# Nanobody mutations at an interface with bacterial ribosomal protein uL24

The target, large ribosomal subunit protein uL24: MPKAKKKTIEPVRIRLKKNDMIEVISGKEKGKTGKILKVVREKNQVVVEKVNMIKRHTRPSPTTGQGGIVEKEAPLHISKVMLICPKCAEASPFRLTQTAEGKKARVCRHCKELIDG

The starting nanobody (VHH): QVQLVESGGGLVQAGGSLRLSCAASGFMSQNYDMAWFRRAPGKEREFVAAITWLIGKTYYADSVKGRFTISRDHAKNTVSLQMNSLRPEDTAVYYCAAGRPNLRLYGKEEGYDYWGQGTRVTVSA

Backbone model:
């Protein structure tokens, strides 16, 4: 990197967004795909629909009755996932580029298309 | 393990229609593309159509474009090929195939890891 960083905040480098489709590339969930539901920027984690499921026991209450077991997605570190490009469908790394308006956009490294527009 | 089972083949007159179906089992929410290939008697297997499972992007061989439509049904884990305006040269065994999306290998046999046993389509004059 030829330029010095103007500030050093680790979460500001997360480039994944809510609603991105991702593939898990390592760990026990490897090969699974899902949509990002939430980005946990301070921990470099994402919550991915139907990925990394954990079981939670719900408490008995007037609303839930006897309670039960609910599955929820636990956070997954961003190093374990890769974006699925909406243009070519490959799990692909991407790079940032600057649009004519000066805004940053993501470019798929495999098909070279803009991911965001 | 992944299994692909084709159905819907049969005998049809030229100009008619058939709908092929491919039932997939053993997928575990993986990123796969589905395709149809065909093999006419005495010829090599050739690409017909493909669809990306998650995105829904479709591809067709020039020989079938405008006549065949590939589609997917996530709820049934099936891929279908609607074949309209059939011609005698469409006579072949049709195979369902699946593989990881790969821009360089679309339409090529080496891009597909799993294959069905095939269903026969015969188009009479």
């Amino acid at each position: 990197m030829p330029k010095a960083k103007k500030k050093t905040i680790e979460p500001v480098r997360i480039r994944l967004k809510k609603n991105d489709m991702i593939e898990v590339i390592s760990g026990k969930e490897k090969g699974k795909t899902g949509k990002i539901l939430k980005v946990v920027r301070e921990k470099n984690q994402v919550v991915v629909e139907k990925v990394n499921m954990i079981k939670r026991h719900t408490r008995p209450s007037p609303t839930t009755g006897q309670g039960g077991i609910v599955e929820k997605e636990a956070p997954l570190h961003i190093s374990k996932v890769m974006l699925i490009c909406p243009k070519c469908a490959e799990a692909s790394p991407f790079r940032l580029t600057q649009t004519a308006e000066g805004k940053k956009a993501r470019v798929c490294r495999h098909c070279k298309e803009l991911i965001d527009g | 393990q992944v299994q692909l089972v084709e159905s819907g083949g049969g005998l049809v007159q030229a100009g008619g229609s058939l709908r092929l179906s491919c039932a997939a089992s053993g997928f575990m929410s993986q990123n796969y593309d589905m395709a149809w290939f065909r093999r006419a008697p005495g010829k090599e297997r050739e690409f017909v159509a493909a669809i990306t499972w998650l995105i829904g992007k479709t591809y067709y061989a020039d020989s079938v474009k405008g006549r065949f439509t590939i589609s997917r049904d996530h709820a049934k884990n099936t891929v279908s090929l609607q074949m309209n305006s059939l011609r005698p040269e469409d006579t072949a065994v049709y195979y369902c195939a699946a593989g990881r999306p790969n821009l360089r290998l679309y339409g090529k046999e080496e891009g597909y890891d799993y294959w069905g046993q095939g269903t026969r389509v015969t188009v009479s004059a």

The site on the target combined strand residues M21, E23, G31, K32, T33 and I84 with loop residues K30, C85 through A91, H110 and C111. The nanobody's CDR1 lay along target T33, CDR2 covered the patch around target P86 and A89, and CDR3 reached target E23, E90 and C111.

All structures and binding outcomes here were predicted in silico, from a model's assessment of the interface, and none was measured. Each design was built on, and compared with, the best one up to that point, called the parent sequence. Numbering is sequential along each chain, with no antibody scheme, and residues belong to the nanobody unless marked as the target's.

## The CDR1 edge and the charged contacts

The first design carried Q30L in CDR1, where the glutamine had only grazed target G31 and T33. The mutation was predicted to be damaging and was dropped. No reliable pose emerged, and such light original contacts did not explain the loss.

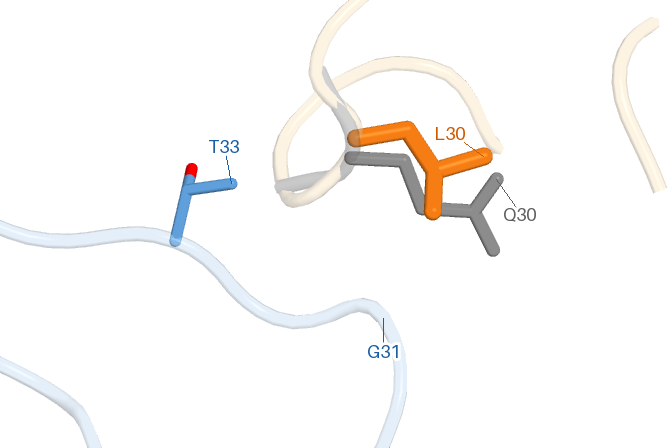
Q30L beside target G31 and T33, with the old side chain in gray, the new one in orange and target residues in blue. Each close-up shows one of several predicted models, with close polar atoms joined by dashes; the discussion ignores those that don't recur across predictions.

K57Q and R100H replaced two basic residues: K57 had hydrogen-bonded to the backbone of target K87, and R100 had formed a salt bridge with target E23. The result was a predicted loss, so the parent sequence stood. The variant could not be placed with confidence. Histidine, being shorter than arginine and mostly neutral, was probably a poor partner for the glutamate, although K57Q may have contributed too.

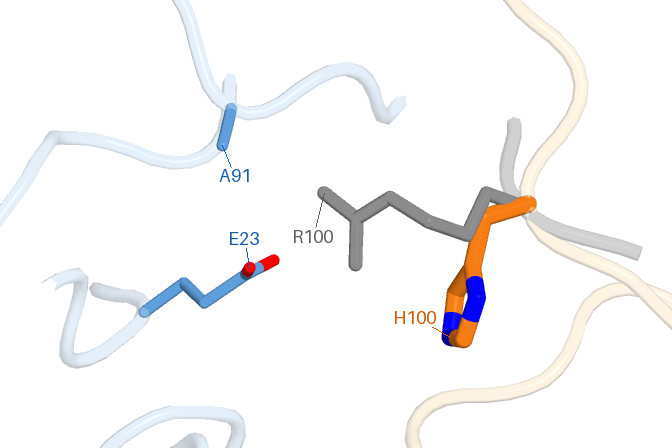
R100H near target E23 and A91, with the variant laid onto the parent's pose.

N102R changed a CDR3 asparagine that had lightly brushed target E90. It was computed to be strongly unfavorable and was discarded. With no dependable pose, the cause stayed unclear. A nearby glutamate was evidently not enough to make arginine useful here, perhaps because the asparagine helped shape the loop.

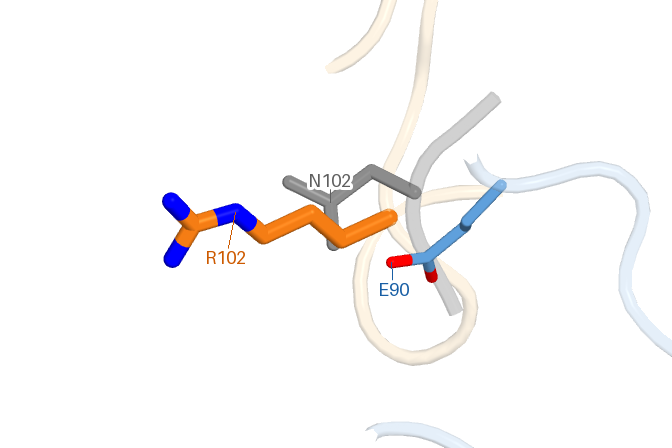
N102R near target E90, superimposed on the parent's pose.

## CDR2 and its neighbors over target M21, I84 and A89

T52N altered a CDR2 threonine that had rested against target A89. This mutation was predicted to be advantageous and entered the parent sequence. N52 packed against the same alanine, so the contacts alone did not account for the gain. Removing the branch next to the backbone may have eased the local fit.

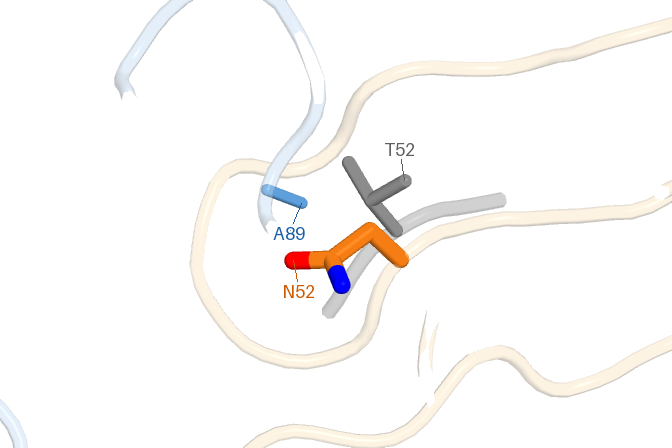
T52N next to target A89.

The next design combined Q30L with L54V. In the parent sequence, Q30 had skimmed target G31 and K32, while L54 had packed against target T33 and I84. The pair gave a predicted gain, and both mutations were carried forward.

L30 now lay against target G31, and V54 added target M21 to the leucine's partners. The backbone hydrogen bonds from S29 to target T33, present at the start but missing after T52N, also returned. The shorter valine plausibly let the loops settle more snugly onto the strands. Since Q30L alone had been a predicted loss in the starting sequence, L54V was the likelier contributor, though this design did not separate them.

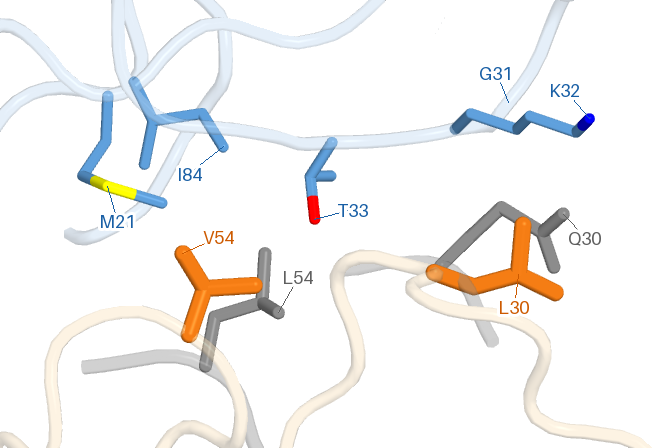
L54V and Q30L with target M21, G31, K32, T33 and I84.

Y59R replaced a CDR2 tyrosine in marginal contact with target K87. It was predicted to be tolerated, with essentially no change, and was not adopted. R59 made only a glancing contact with target C88, suggesting that neither side chain contributed much from this peripheral position.

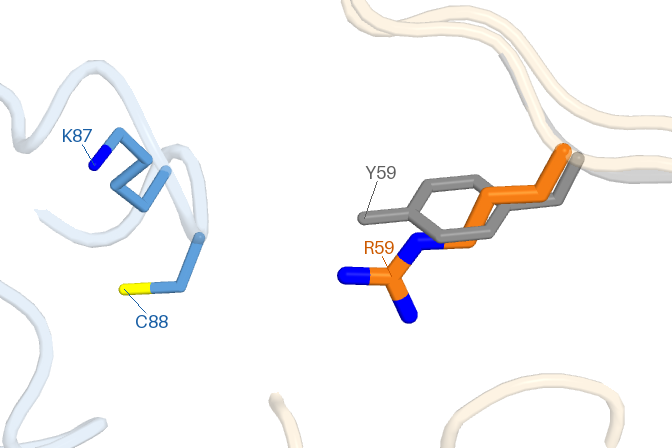
Y59R near target K87 and C88.

D33Y and I55Y introduced two tyrosines. D33 in CDR1 had just reached target A89, and I55 in CDR2 had packed against target P86 and A89. The combination was computed to be unfavorable, and neither mutation was kept.

Y33 grazed target C88 and A89. Y55 spread across target M21, I84, C85, P86 and A89 and hydrogen-bonded to the backbone of target I84. Meanwhile, S29 lost its hydrogen bonds to target T33, and L30 came off target G31. The added bulk seemed to have bought local contacts at the cost of unseating CDR1.

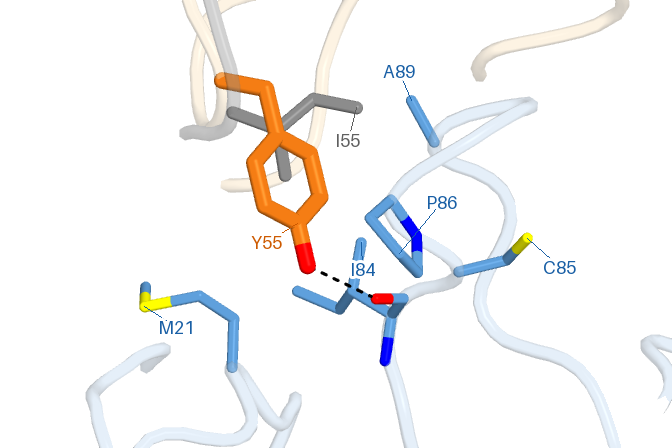
I55Y against target M21, I84, C85, P86 and A89.

I55M came with N102P, changing the isoleucine on target P86 and A89 and the asparagine at the fringe of target E90. A large predicted loss left the parent sequence in place. There was no trustworthy pose to inspect. Proline could have distorted CDR3, especially directly after P101, and flexible methionine could have packed less firmly than isoleucine, but their effects could not be told apart.

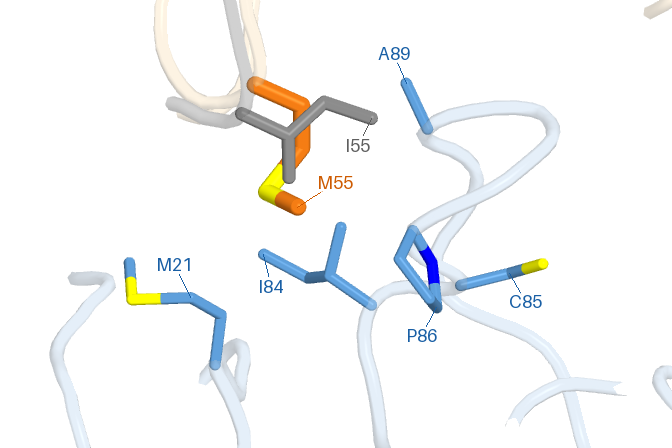
I55M with target M21, I84, C85, P86 and A89.

I55N, on its own, put a polar amide where the isoleucine had met target P86 and A89. It was predicted to be severely damaging and was set aside. Although no convincing pose resulted, the single mutation tied the loss to position 55. Proline and alanine side chains offer an amide no hydrogen-bonding partner, so this patch probably needed a nonpolar cover.

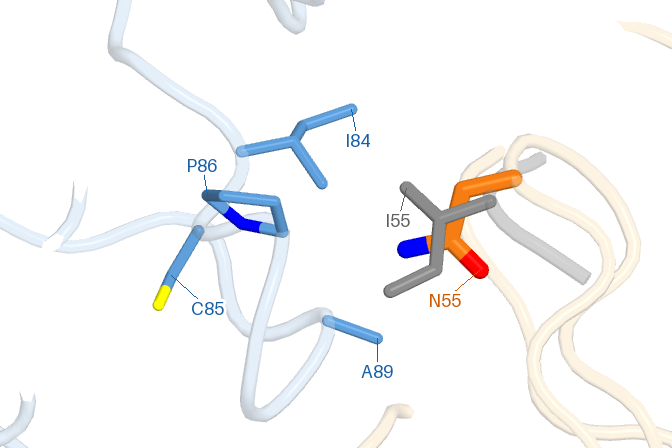
I55N near target I84, C85, P86 and A89.

N52H and Y59W enlarged two CDR2 residues, of which N52 had packed against target A89 and Y59 had scarcely reached target K87. Together they were computed to be unfavorable and were not retained.

Both new rings packed against target A89, and H52 also hydrogen-bonded to its backbone. Elsewhere, N31 gained a hydrogen bond to target E23, while V54 lost its packing against target I84. The larger residues may have shifted CDR2 away from a hydrophobic contact worth more than the additions.

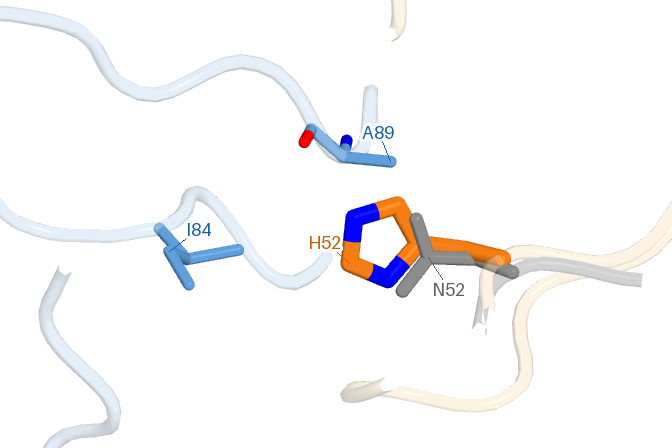
N52H beside target I84 and A89.

## CDR1 along the strand at target T33

S29Y was paired with I55K. The backbone of S29 had hydrogen-bonded to target T33, and I55 had covered target P86 and A89. The predicted loss was large, and the design went no further. Its pose was too uncertain to read. A charge on that nonpolar patch was a plausible cause, consistent with I55N, and tyrosine may also have crowded the backbone pairing.

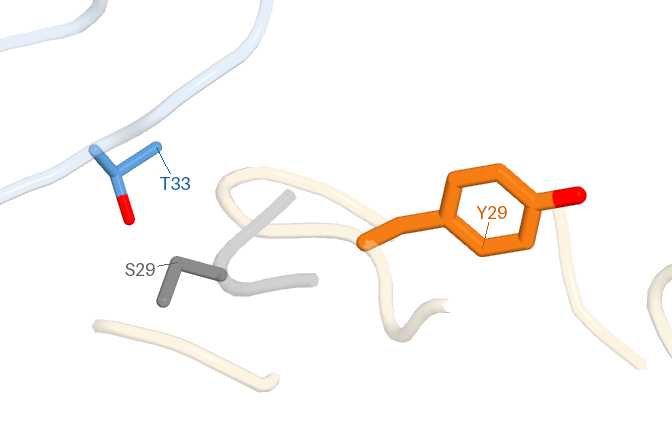
S29Y near target T33, with the variant placed on the parent's pose.

S29N and L30H changed adjacent CDR1 residues, the serine bonded through its backbone to target T33 and the leucine resting on target G31. This design was computed to be favorable and became the parent sequence.

N29 preserved the backbone hydrogen bonds, and H30 packed against both target G31 and K32. A flat, polar ring may have suited this stretch of strand better than leucine did, but neither mutation was tested alone.

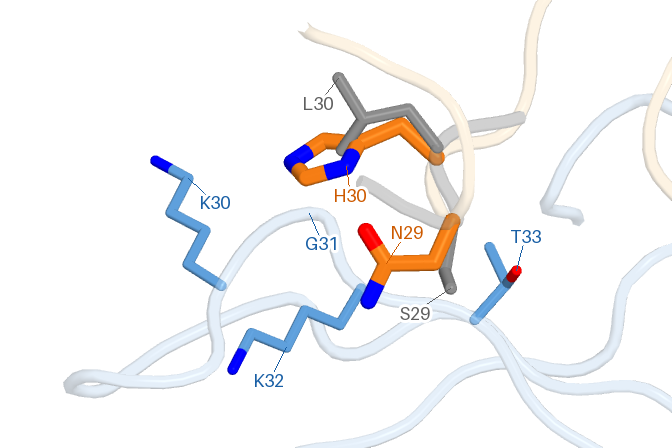
S29N and L30H along target K30, G31, K32 and T33.

## CDR1 and CDR3 around target E23, A89 and E90

N31W and P101R altered two residues that converged on target A89. N31 had hydrogen-bonded to its backbone while packing against target I84, and P101 had lain against target A89 and E90. The pair was predicted to be highly damaging and was rejected. No reliable arrangement of the complex was found. Both replacements were much larger and may not have fitted, and losing proline could also have loosened CDR3.

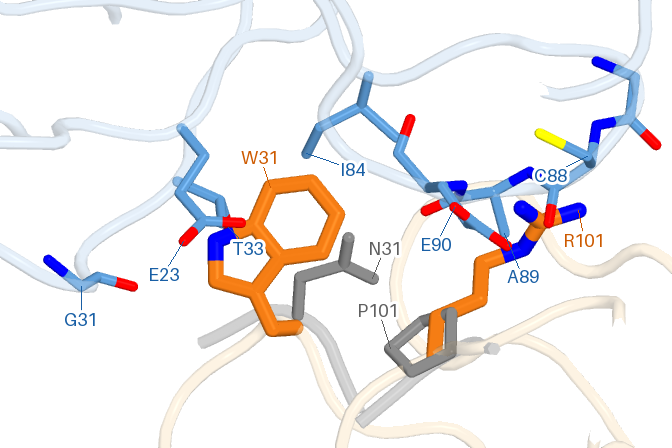
N31W and P101R overlaid on the parent's pose, among target residues including E23, I84, A89 and E90.

D33G and R100Y replaced the aspartate that had brushed target A89 and the arginine that had paired with target E23. They were computed to be very unfavorable, so the parent sequence was unchanged.

Neither new residue held a steady contact with the target. In addition, P101 lost its packing against target A89 and E90, and L103 lost target H110. The salt bridge may therefore have helped hold CDR3 in place, which would fit the earlier design containing R100H. Added flexibility from G33 remained another possible cause.

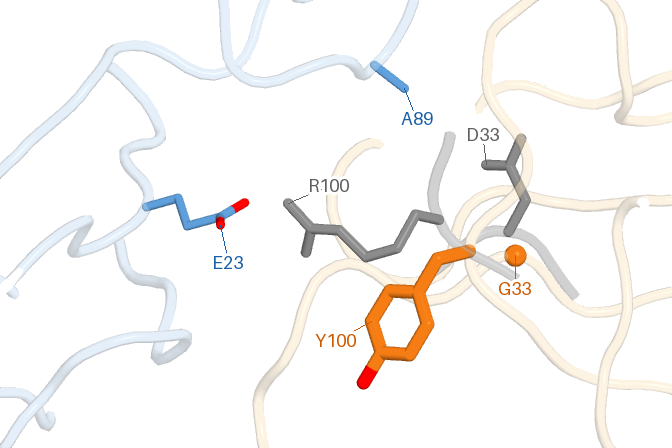
R100Y and D33G with target E23 and A89.

## The hydrophobic contacts and their neighbors

V54L restored the starting leucine where valine had packed against target M21, T33 and I84. The reversion produced a predicted loss, and valine stayed. L54 touched the same residues, so the difference presumably lay in how well the shapes matched. This single mutation showed that the predictions preferred valine here, supporting the earlier reading of L54V.

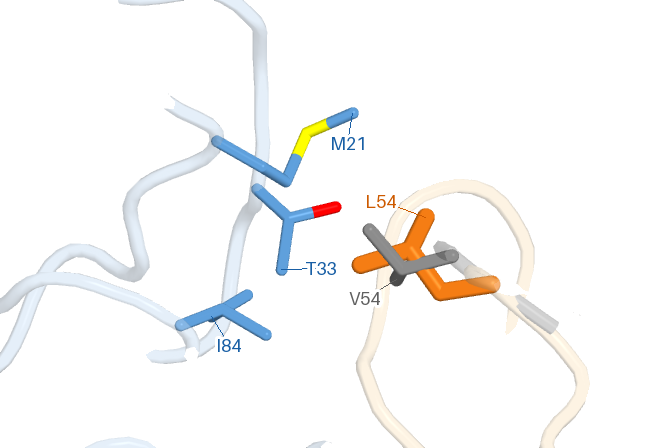
V54L against target M21, T33 and I84.

I55F and N102R changed the isoleucine over target P86 and A89 and the asparagine just touching target E90. The design was predicted to be damaging and was not carried forward.

F55 extended over target M21, I84, C85, P86 and A89, while R102 still only grazed target E90. K57 lost the packing it had made against target K87 in the parent sequence, and both P101 and L103 lost theirs against target E90. As with tyrosine, a ring at 55 may have displaced other parts of the interface. However, N102R had already been a large predicted loss alone in the starting sequence, so phenylalanine could not take all the blame.

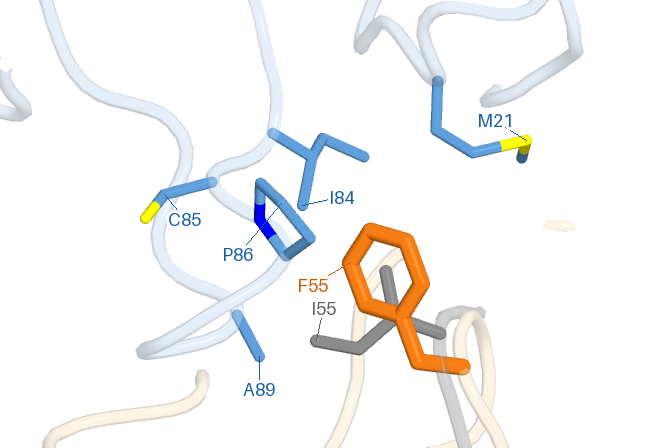
I55F, from the design with N102R, against target M21, I84, C85, P86 and A89.

N31L and L103N swapped polarity in opposite directions. N31 had packed against target I84 and hydrogen-bonded to the backbone of target A89. L103 had nestled among target C88, E90, H110 and C111, with a backbone hydrogen bond to that glutamate. A large predicted loss followed, and both mutations were dropped.

The variant had no well-defined pose. Leucine at 31 could not supply a side-chain hydrogen bond, and asparagine at 103 offered less nonpolar surface to the cysteines, so either might have been responsible.

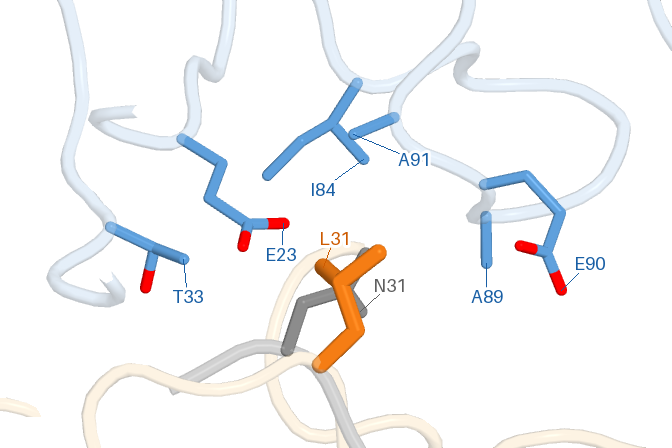
N31L among target E23, T33, I84, A89, E90 and A91.

N29S and I55F changed the residue paired through its backbone with target T33 and the isoleucine on target P86 and A89. This combination was computed to be unfavorable, and the parent sequence was retained.

S29 kept the backbone hydrogen bonds, and F55 again covered target M21, I84, C85, P86 and A89. Packing was lost between H30 and target K32, V54 and target T33, and L103 and target E90. Every design with an aromatic residue at 55 had thus shed contacts elsewhere, which suggested crowding, although each also carried a second mutation.

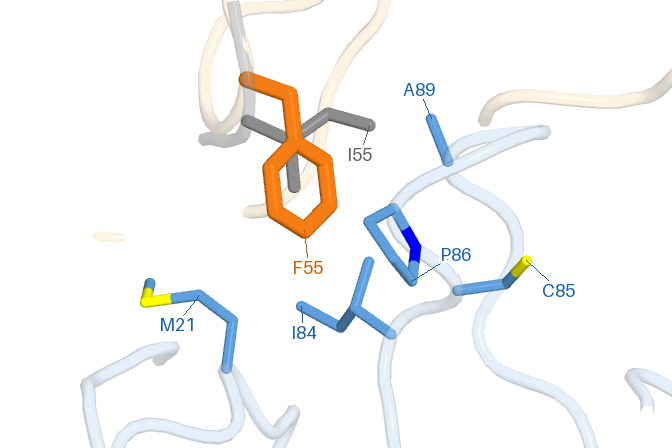
I55F, from the design with N29S, against target M21, I84, C85, P86 and A89.

## The whole interface

The best design overall carried S29N, Q30H, T52N and L54V relative to the start. It was predicted to bind far better than the starting nanobody, with moderate confidence in the modelled interface.

Its sequence: QVQLVESGGGLVQAGGSLRLSCAASGFMNHNYDMAWFRRAPGKEREFVAAINWVIGKTYYADSVKGRFTISRDHAKNTVSLQMNSLRPEDTAVYYCAAGRPNLRLYGKEEGYDYWGQGTRVTVSA

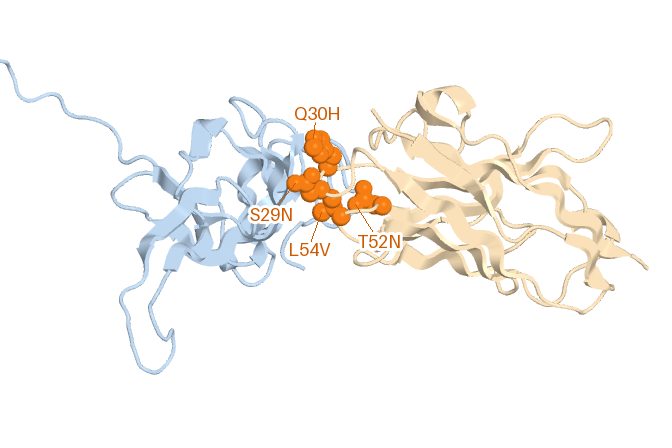
The final complex, with the target in pale blue, the nanobody in pale orange and the side chains that differ from the start as orange spheres.

Along the strand at target G31 to T33, the predictions favored backbone hydrogen bonding from position 29, with N29 and H30 the best pair tried. Over target M21, I84, P86 and A89, they favored compact, branched hydrophobic residues, V54 and I55, with asparagine at 52. These CDR2 preferences had the most direct support, from single mutations.

The modelled interface also rested on N31 bonding to the backbone of target A89, K57 lying against target K87, R100 pairing with target E23, and P101 and L103 packing around target E90. These were only mutated in pairs, so their individual importance remained an inference.

The predictions argued against polar or charged residues at 55, replacing N102, giving up the positive charge at 100, and adding large rings near target A89. Side chains that let all three CDRs sit on the target together generally fared better than bulkier ones that gained contacts for a single loop.